# Designing a minibinder for dihydroneopterin aldolase

How can a small helical protein grip a surface where charged side chains, nonpolar patches and exposed backbone lie side by side? Covering nonpolar atoms is generally favourable, but polar groups that lose their water need new partners. This site on bacterial dihydroneopterin aldolase poses that problem across a short helix, strands and loops.

Target sequence: MRSEANKTFVTVRDFILPARIGIYESEHLAPQRICVSISMELDNFKVSHDRIEDTVSYEGIVMEIRRLADVHHELVETLAEHLAQYCLNDVRVSCVEVAIEKLDIFIEGIVGARVIRTASDLTV

Starting binder, 63 residues: DLKEAVADIYEEAWDDIEEEARARAAADGGDGDYYRNDDAREFAREQFQLLFRIFQILLELLQ

Computed backbone of the complex, before any changes:
């Protein structure tokens, strides 16, 4: 498939870590495993030089995921929103999708939230 | 305070599950990353789900 505009995505996929998340007493007293996936669409990205300055930092994203997971959030949607806002602070990111899943709270399946935000969704 | 002690035990059991899952992944000739080893990942999933359920039950008993 070819398009009129080439698109570049930077991703964090299936990043699993302990998080303080949820409304239940058990969730307030101890962390649970979550799975974080992020897809960032870069606006006007062109390959010019093979340098770290030319792309979004994975290290910074991972560090922010860890930081936010250690702060209690009531809703997975709120945590996803905060991560999306962090990613959009880089002007090169035009659109971000954040998915967060609680892995252990139900034996029968995995529950979570997915948010999609664009740079136009920020009031800056 | 008893609920906090239960949470501490939960977190200790958490570490034990991760250690065992890593050992299972390493035994298959990998690097111990259990998320990439199907058997070790399934073991971890089952153990974490059971652990969280037991944790919830214990907290209910302390109501």

All structures here are computed, and each effect comes from rating a predicted interface, with nothing measured. Every design is built on, and compared with, the best so far, called the reference. Replacements are always in the binder.

## The target's helix and neighbouring loop

Binder Y10 lies against target A30 and hydrogen-bonds to the backbone of P31. Binder E11 also touches P31, while L59 covers target S26 and L29. Does Y10->F + E11->R + L59->Q strengthen the binder's hold?

No, predicted binding is far weaker, and the reference stays. The model cannot place this binder reliably. Losing the tyrosine hydroxyl and making position 59 polar are plausible causes, but their effects cannot be separated.

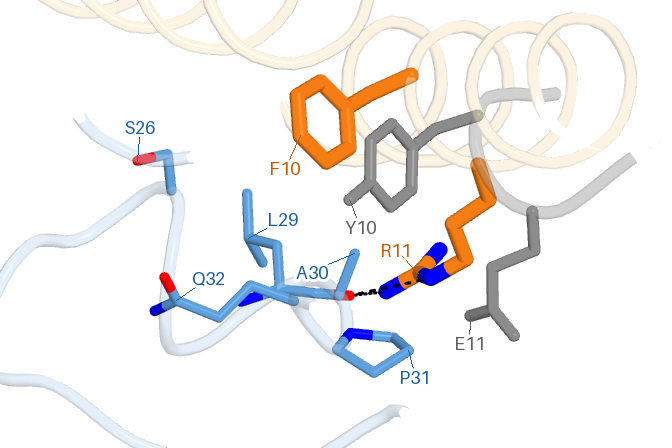
Y10->F and E11->R near target L29, A30 and P31, with old side chains in gray, new ones in orange and target residues in blue. Only one of the repeated predictions is pictured each time, with dashes for its possible hydrogen bonds; the discussion ignores those that don't recur across predictions.

## Across the strands and loops

Binder Y35 rests on target I16. Binder Q49 touches target D104 and hydrogen-bonds to the L103 backbone, and F52 meets target Q32, D104 and I105. True or false: Y35->E + Q49->L + F52->L costs the binder some binding.

True, binding is predicted to fall, so the replacements are dropped. No dependable arrangement of the complex emerges. Removing aromatic rings and a hydrogen-bonding amide together may leave too little to position the binder.

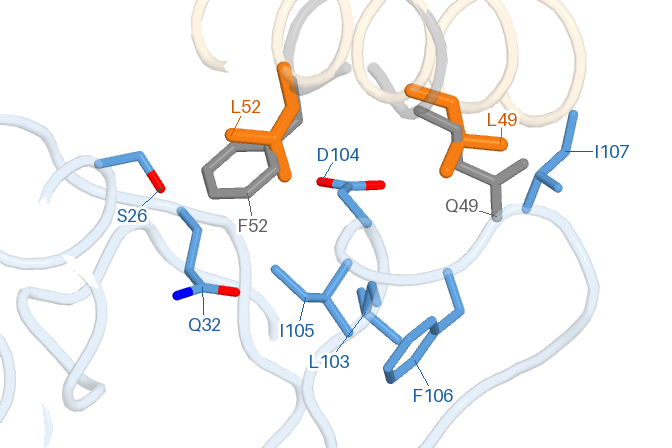
F52->L and Q49->L beside target Q32, L103, D104 and I105.

Binder K3 lies along target E25 and forms a salt bridge with it. Binder Y35 covers target I16, and F48 leans on target R33. What happens if we go with K3->R + Y35->K + F48->I?

Modelled binding gets weaker, and the reference is kept. R3 retains the salt bridge but loses the packing, K35 trades its packing for a hydrogen bond to the I16 backbone, and I48 still meets R33. Binder W14 gains contact with target P31. The new contacts perhaps fail to repay the lost packing.

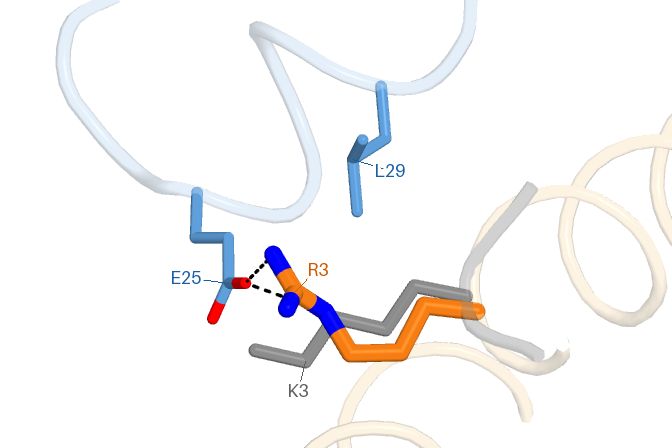
K3->R beside target E25 and L29.

The ring of binder F48 sits against target R33. Is complex formation favoured or disfavoured by F48->E alone?

Disfavoured, the prediction says, and F48 stays. The binder no longer has a convincing placement. Glutamate might seem a natural partner for arginine, but target D104 is also nearby, and a carboxylate may be costly to bury here.

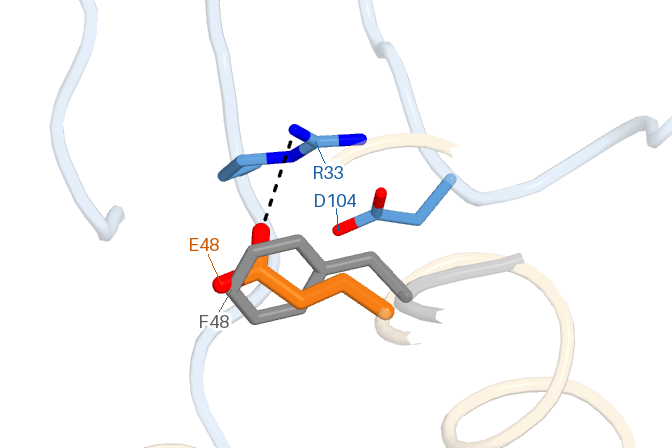
F48->E near target R33 and D104.

Binder Q49 bonds to the backbone of target L103 and touches D104. Does Q49->R give a better, worse or equivalent binder?

A better one by prediction, and it becomes the reference. R49 gives up the L103 bond, keeps touching D104 and reaches target I107, while binder F52 gains contact with target S26. The longer side chain probably helps by covering more of the loop, since no salt bridge appears.

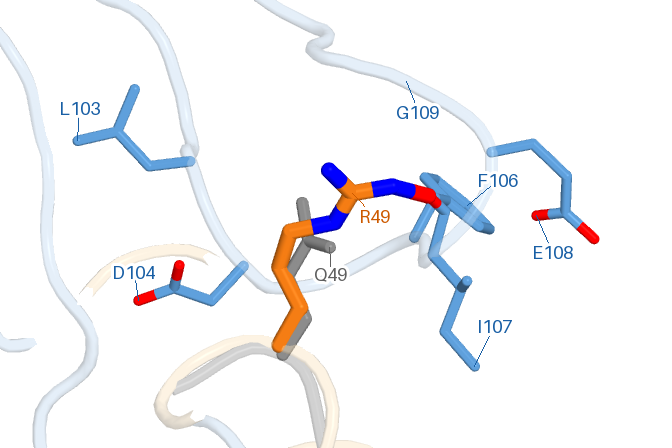
Q49->R along the target loop containing L103, D104 and I107.

## The face of the binder's second helix

Binder R45 only grazes target R33, D104 and I110. Binder F55 covers target S26 and A30, and L59 covers S26 and L29. Does R45->D + F55->Y + L59->I make this a weaker binder?

No, it is predicted to be stronger, and the whole set enters the reference. D45 forms a salt bridge with R33. Y55 keeps the ring's contacts and adds a hydrogen bond to the S26 backbone, while I59 lies against target E25 and S26. Binder E11 gains target A30, and F52 loses S26. Both the charge pairing and the new hydrogen bond look useful, though neither is tested alone.

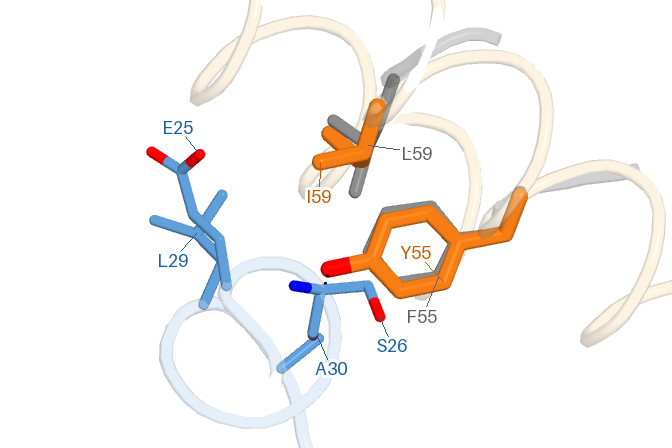
F55->Y and L59->I against target E25, S26, L29 and A30.

## From the target's helix to R33

Binder K3 pairs with target E25, E11 touches target A30 and P31, and F48 meets target R33. Does K3->H + E11->K + F48->L tighten the hold?

No, predicted binding stays roughly where it was, and so does the reference. H3 hydrogen-bonds to E25, K11 touches only A30, and L48 still lies against R33. These positions seem to allow some variety, unless gains and losses are cancelling.

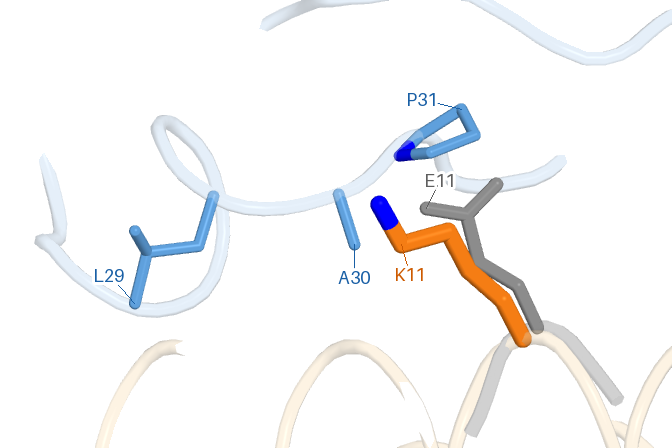
E11->K beside target L29, A30 and P31.

Binder R41 sits near the like charge of target R33. Binder F52 spans target Q32, D104 and I105, and R53 rests on target I107. True or false: R41->I + F52->I + R53->K costs binding.

True, and the predicted loss is large, so none is kept. I41 and K53 make no lasting target contact, and I52 holds D104 and I105 but misses Q32. Any relief of charge repulsion is apparently outweighed, possibly by the lost packing.

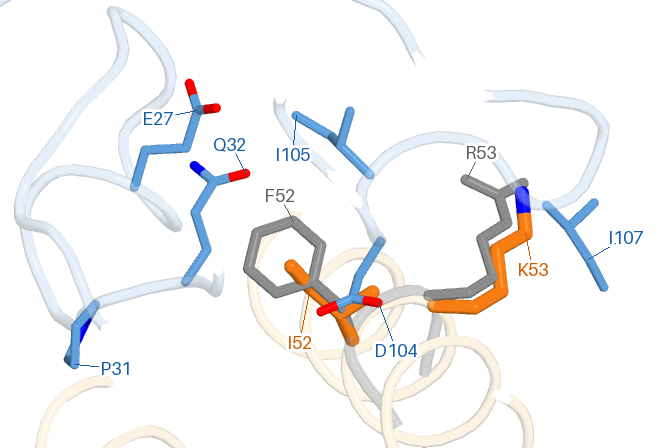
F52->I and R53->K near target Q32, D104, I105 and I107.

Binder Y10 covers target A30 and bonds to the P31 backbone. What happens with Y10->L alone?

Computed binding drops sharply, and Y10 remains. Leucine merely brushes A30 and P31, and binder E11 loses A30 too. A new hydrogen bond from binder Q56 to target S26 does not compensate. Tyrosine probably suits this spot because its ring supplies packing while holding a hydroxyl within reach of the backbone.

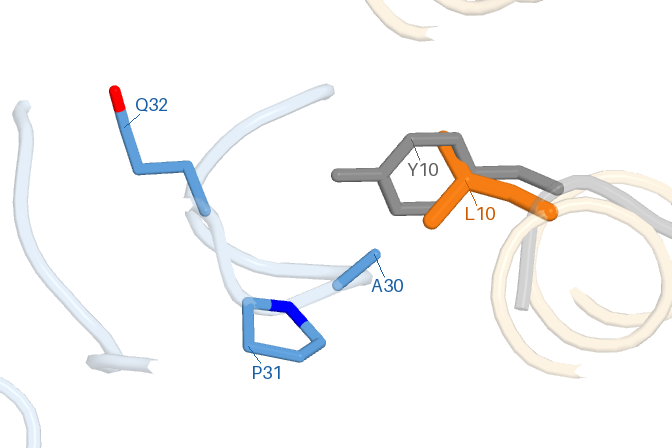
Y10->L beside target A30, P31 and Q32.

Binder F48 again rests against target R33. Is complex formation favoured or disfavoured by F48->H?

Neither, as modelled, so the reference keeps F48. H48 touches both R33 and target D104. Binder Y34 gains a hydrogen bond to R33, while binder W14 loses target Q32. Alongside the leucine and glutamate results, this suggests that position 48 accepts various largely uncharged side chains more readily than an acid.

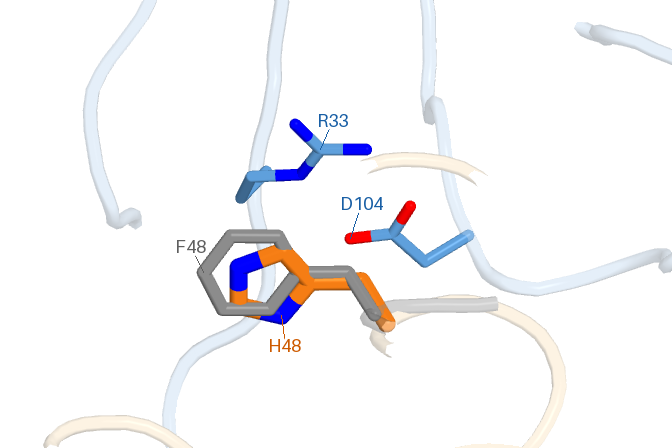
F48->H near target R33 and D104.

Binder W14 spans target P18, Q32 and R33. Binder D45 pairs with R33, and I59 touches target E25 and S26. Does W14->Q + D45->R + I59->S give a better, worse or equivalent binder?

A much worse one in the prediction, and it is set aside. The model finds no trustworthy binding position. The set removes a broad ring, restores a positive charge near R33 and shrinks a nonpolar contact, any of which could contribute.

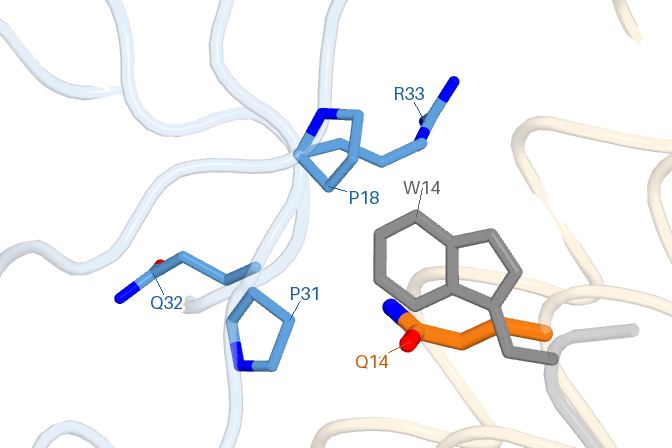
W14->Q near target P18, P31, Q32 and R33.

## The binder's outer surface and the target's D104 loop

Binder D8, D39 and E60 have no persistent contact with the target. Does D8->A + D39->E + E60->D weaken the binder?

No, expected binding is about the same, and the reference is unchanged. The new residues also stay clear of the target, which probably explains the result. Binder E11 loses target P31 and binder Q63 loses its hydrogen bond to target E25, at no evident cost.

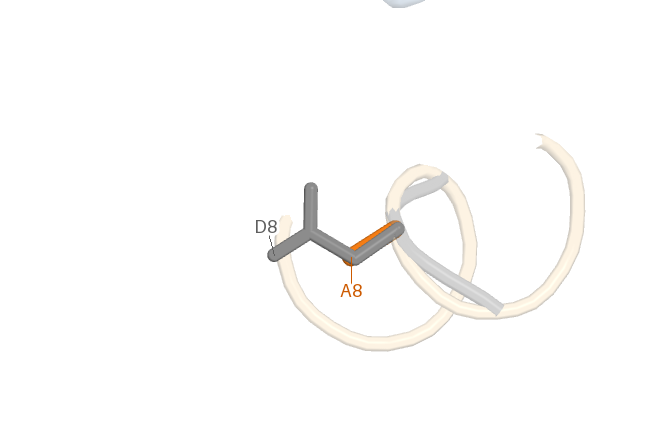
D8->A, with no target residue close enough to be drawn.

Binder D1 and A23 make no steady contact with the target, whereas R53 lies on target I107. Does D1->S + A23->R + R53->Q strengthen the hold?

Yes, predicted binding improves, and this design becomes the reference. S1 and R23 remain out of contact. Q53 keeps I107 and hydrogen-bonds to the backbone of target D104 and I105, although binder R49 stops packing against D104. An amide suits exposed backbone, making Q53 a plausible contributor, but its effect is not isolated.

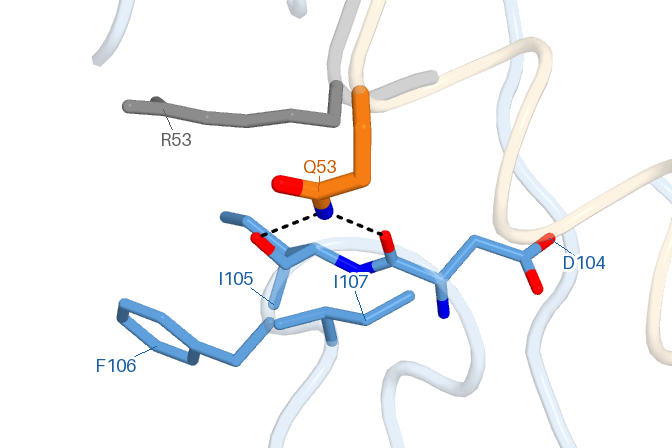
R53->Q beside target D104, I105, F106 and I107.

Binder R49 has a backbone hydrogen bond with target D104 and touches I107. Binder Q53 bonds to the same loop's backbone and also touches I107, and Q63 bonds to target E25. True or false: R49->I + Q53->Y + Q63->N costs binding.

False, predicted binding is retained, though without a gain the reference stands. I49 lies against D104 and I107, Y53 keeps only I107, and N63 scarcely reaches E25. Packing may be substituting for the lost hydrogen bonds, which do not appear indispensable.

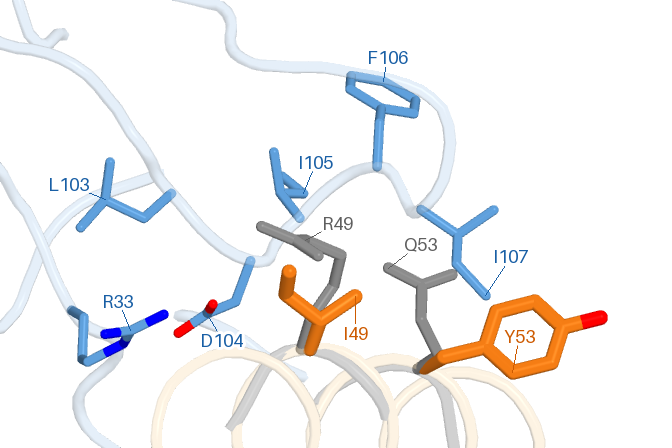
R49->I and Q53->Y along target D104, I105 and I107.

## Around target P31 and R33

Binder Y10 touches target A30 and bonds to the P31 backbone. Binder E11 touches both residues, and Q56 just skims target S26 and I105. What happens with Y10->W + E11->Q + Q56->D?

Predicted binding gets much weaker, so the set is discarded. W10 covers A30 and P31 without the hydrogen bond, Q11 loses steady contact, and binder W14 loses target Q32. D56 bonds to S26 and binder R49 regains packing against target D104, to no avail. Every replacement tried at position 10 lacks the tyrosine hydroxyl, which hints at its value, though only leucine is tested alone.

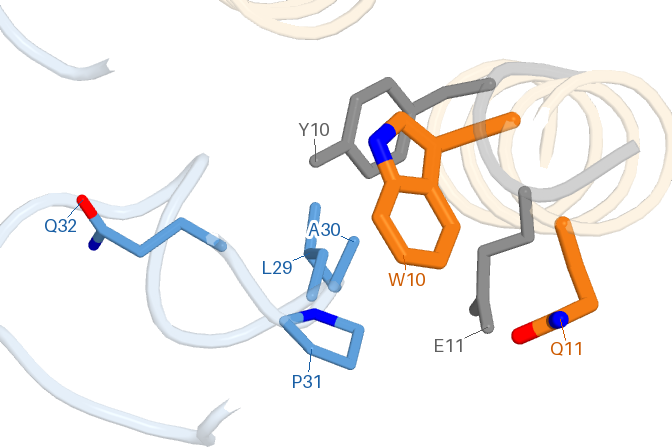
Y10->W and E11->Q beside target A30, P31 and Q32.

Binder Y35 covers target I16 and now also hydrogen-bonds to R33, the salt-bridge partner of binder D45. Binder Q53 bonds to the backbone of target D104 and I105 and touches I107. Is complex formation favoured or disfavoured by Y35->W + D45->E + Q53->F?

Disfavoured in the model, and the reference holds. W35 keeps only I16, E45 hardly touches R33, and F53 keeps only I107. Since an earlier design tolerates a ring at position 53, the lost polar contacts with R33 may matter more, although this remains an inference.

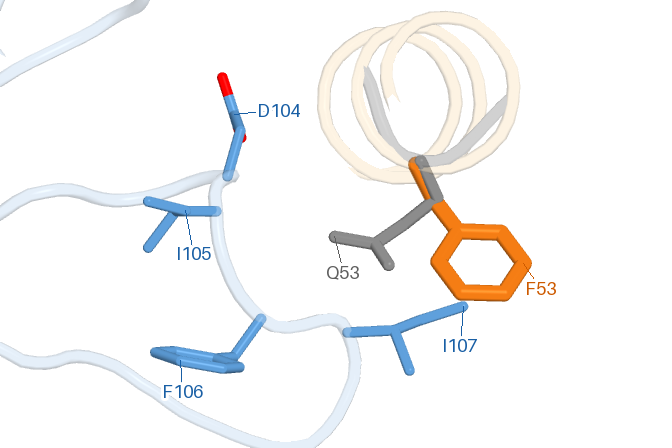
Q53->F beside target D104, I105, F106 and I107.

## What this target wants

The best design carries D1->S + A23->R + R45->D + Q49->R + R53->Q + F55->Y + L59->I. Its interface is modelled with confidence, and it is predicted to bind far better than the starting binder.

Final sequence: SLKEAVADIYEEAWDDIEEEARRRAAADGGDGDYYRNDDAREFADEQFRLLFQIYQILIELLQ

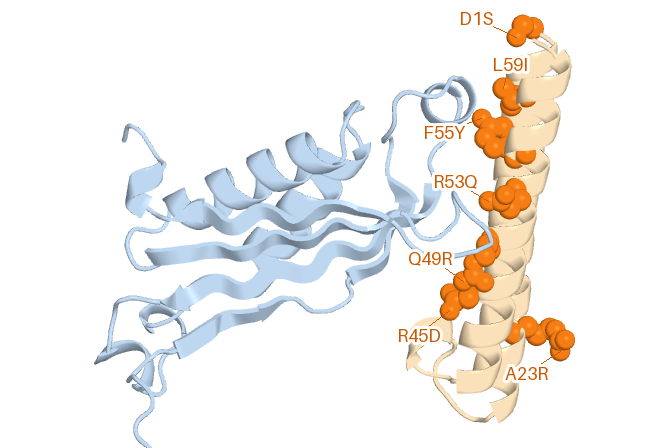
The whole final complex, with the target in pale blue, the binder in pale orange and side chains that differ from the start as orange spheres.

The clearest single-replacement evidence in the predictions favours binder Y10, which combines packing on target A30 with a bond to the P31 backbone, and binder R49 over glutamine, reaching target I107.

Grouped replacements give less certain support to the rest. The predictions favour large rings at binder W14, across target P18, Q32 and R33, and at F52, across Q32, D104 and I105. Around target R33 they favour the short acid D45 and the hydroxyl-bearing Y35, with an uncharged side chain at position 48. Binder Q53 and Y55 offer hydrogen bonds to exposed target backbone, while I59 supplies nonpolar packing and K3 a charge partner at target E25.

The predictions argue against replacing Y10 or putting glutamate at position 48 and, more tentatively, against shrinking W14 or F52, making position 59 polar or returning a positive charge to position 45.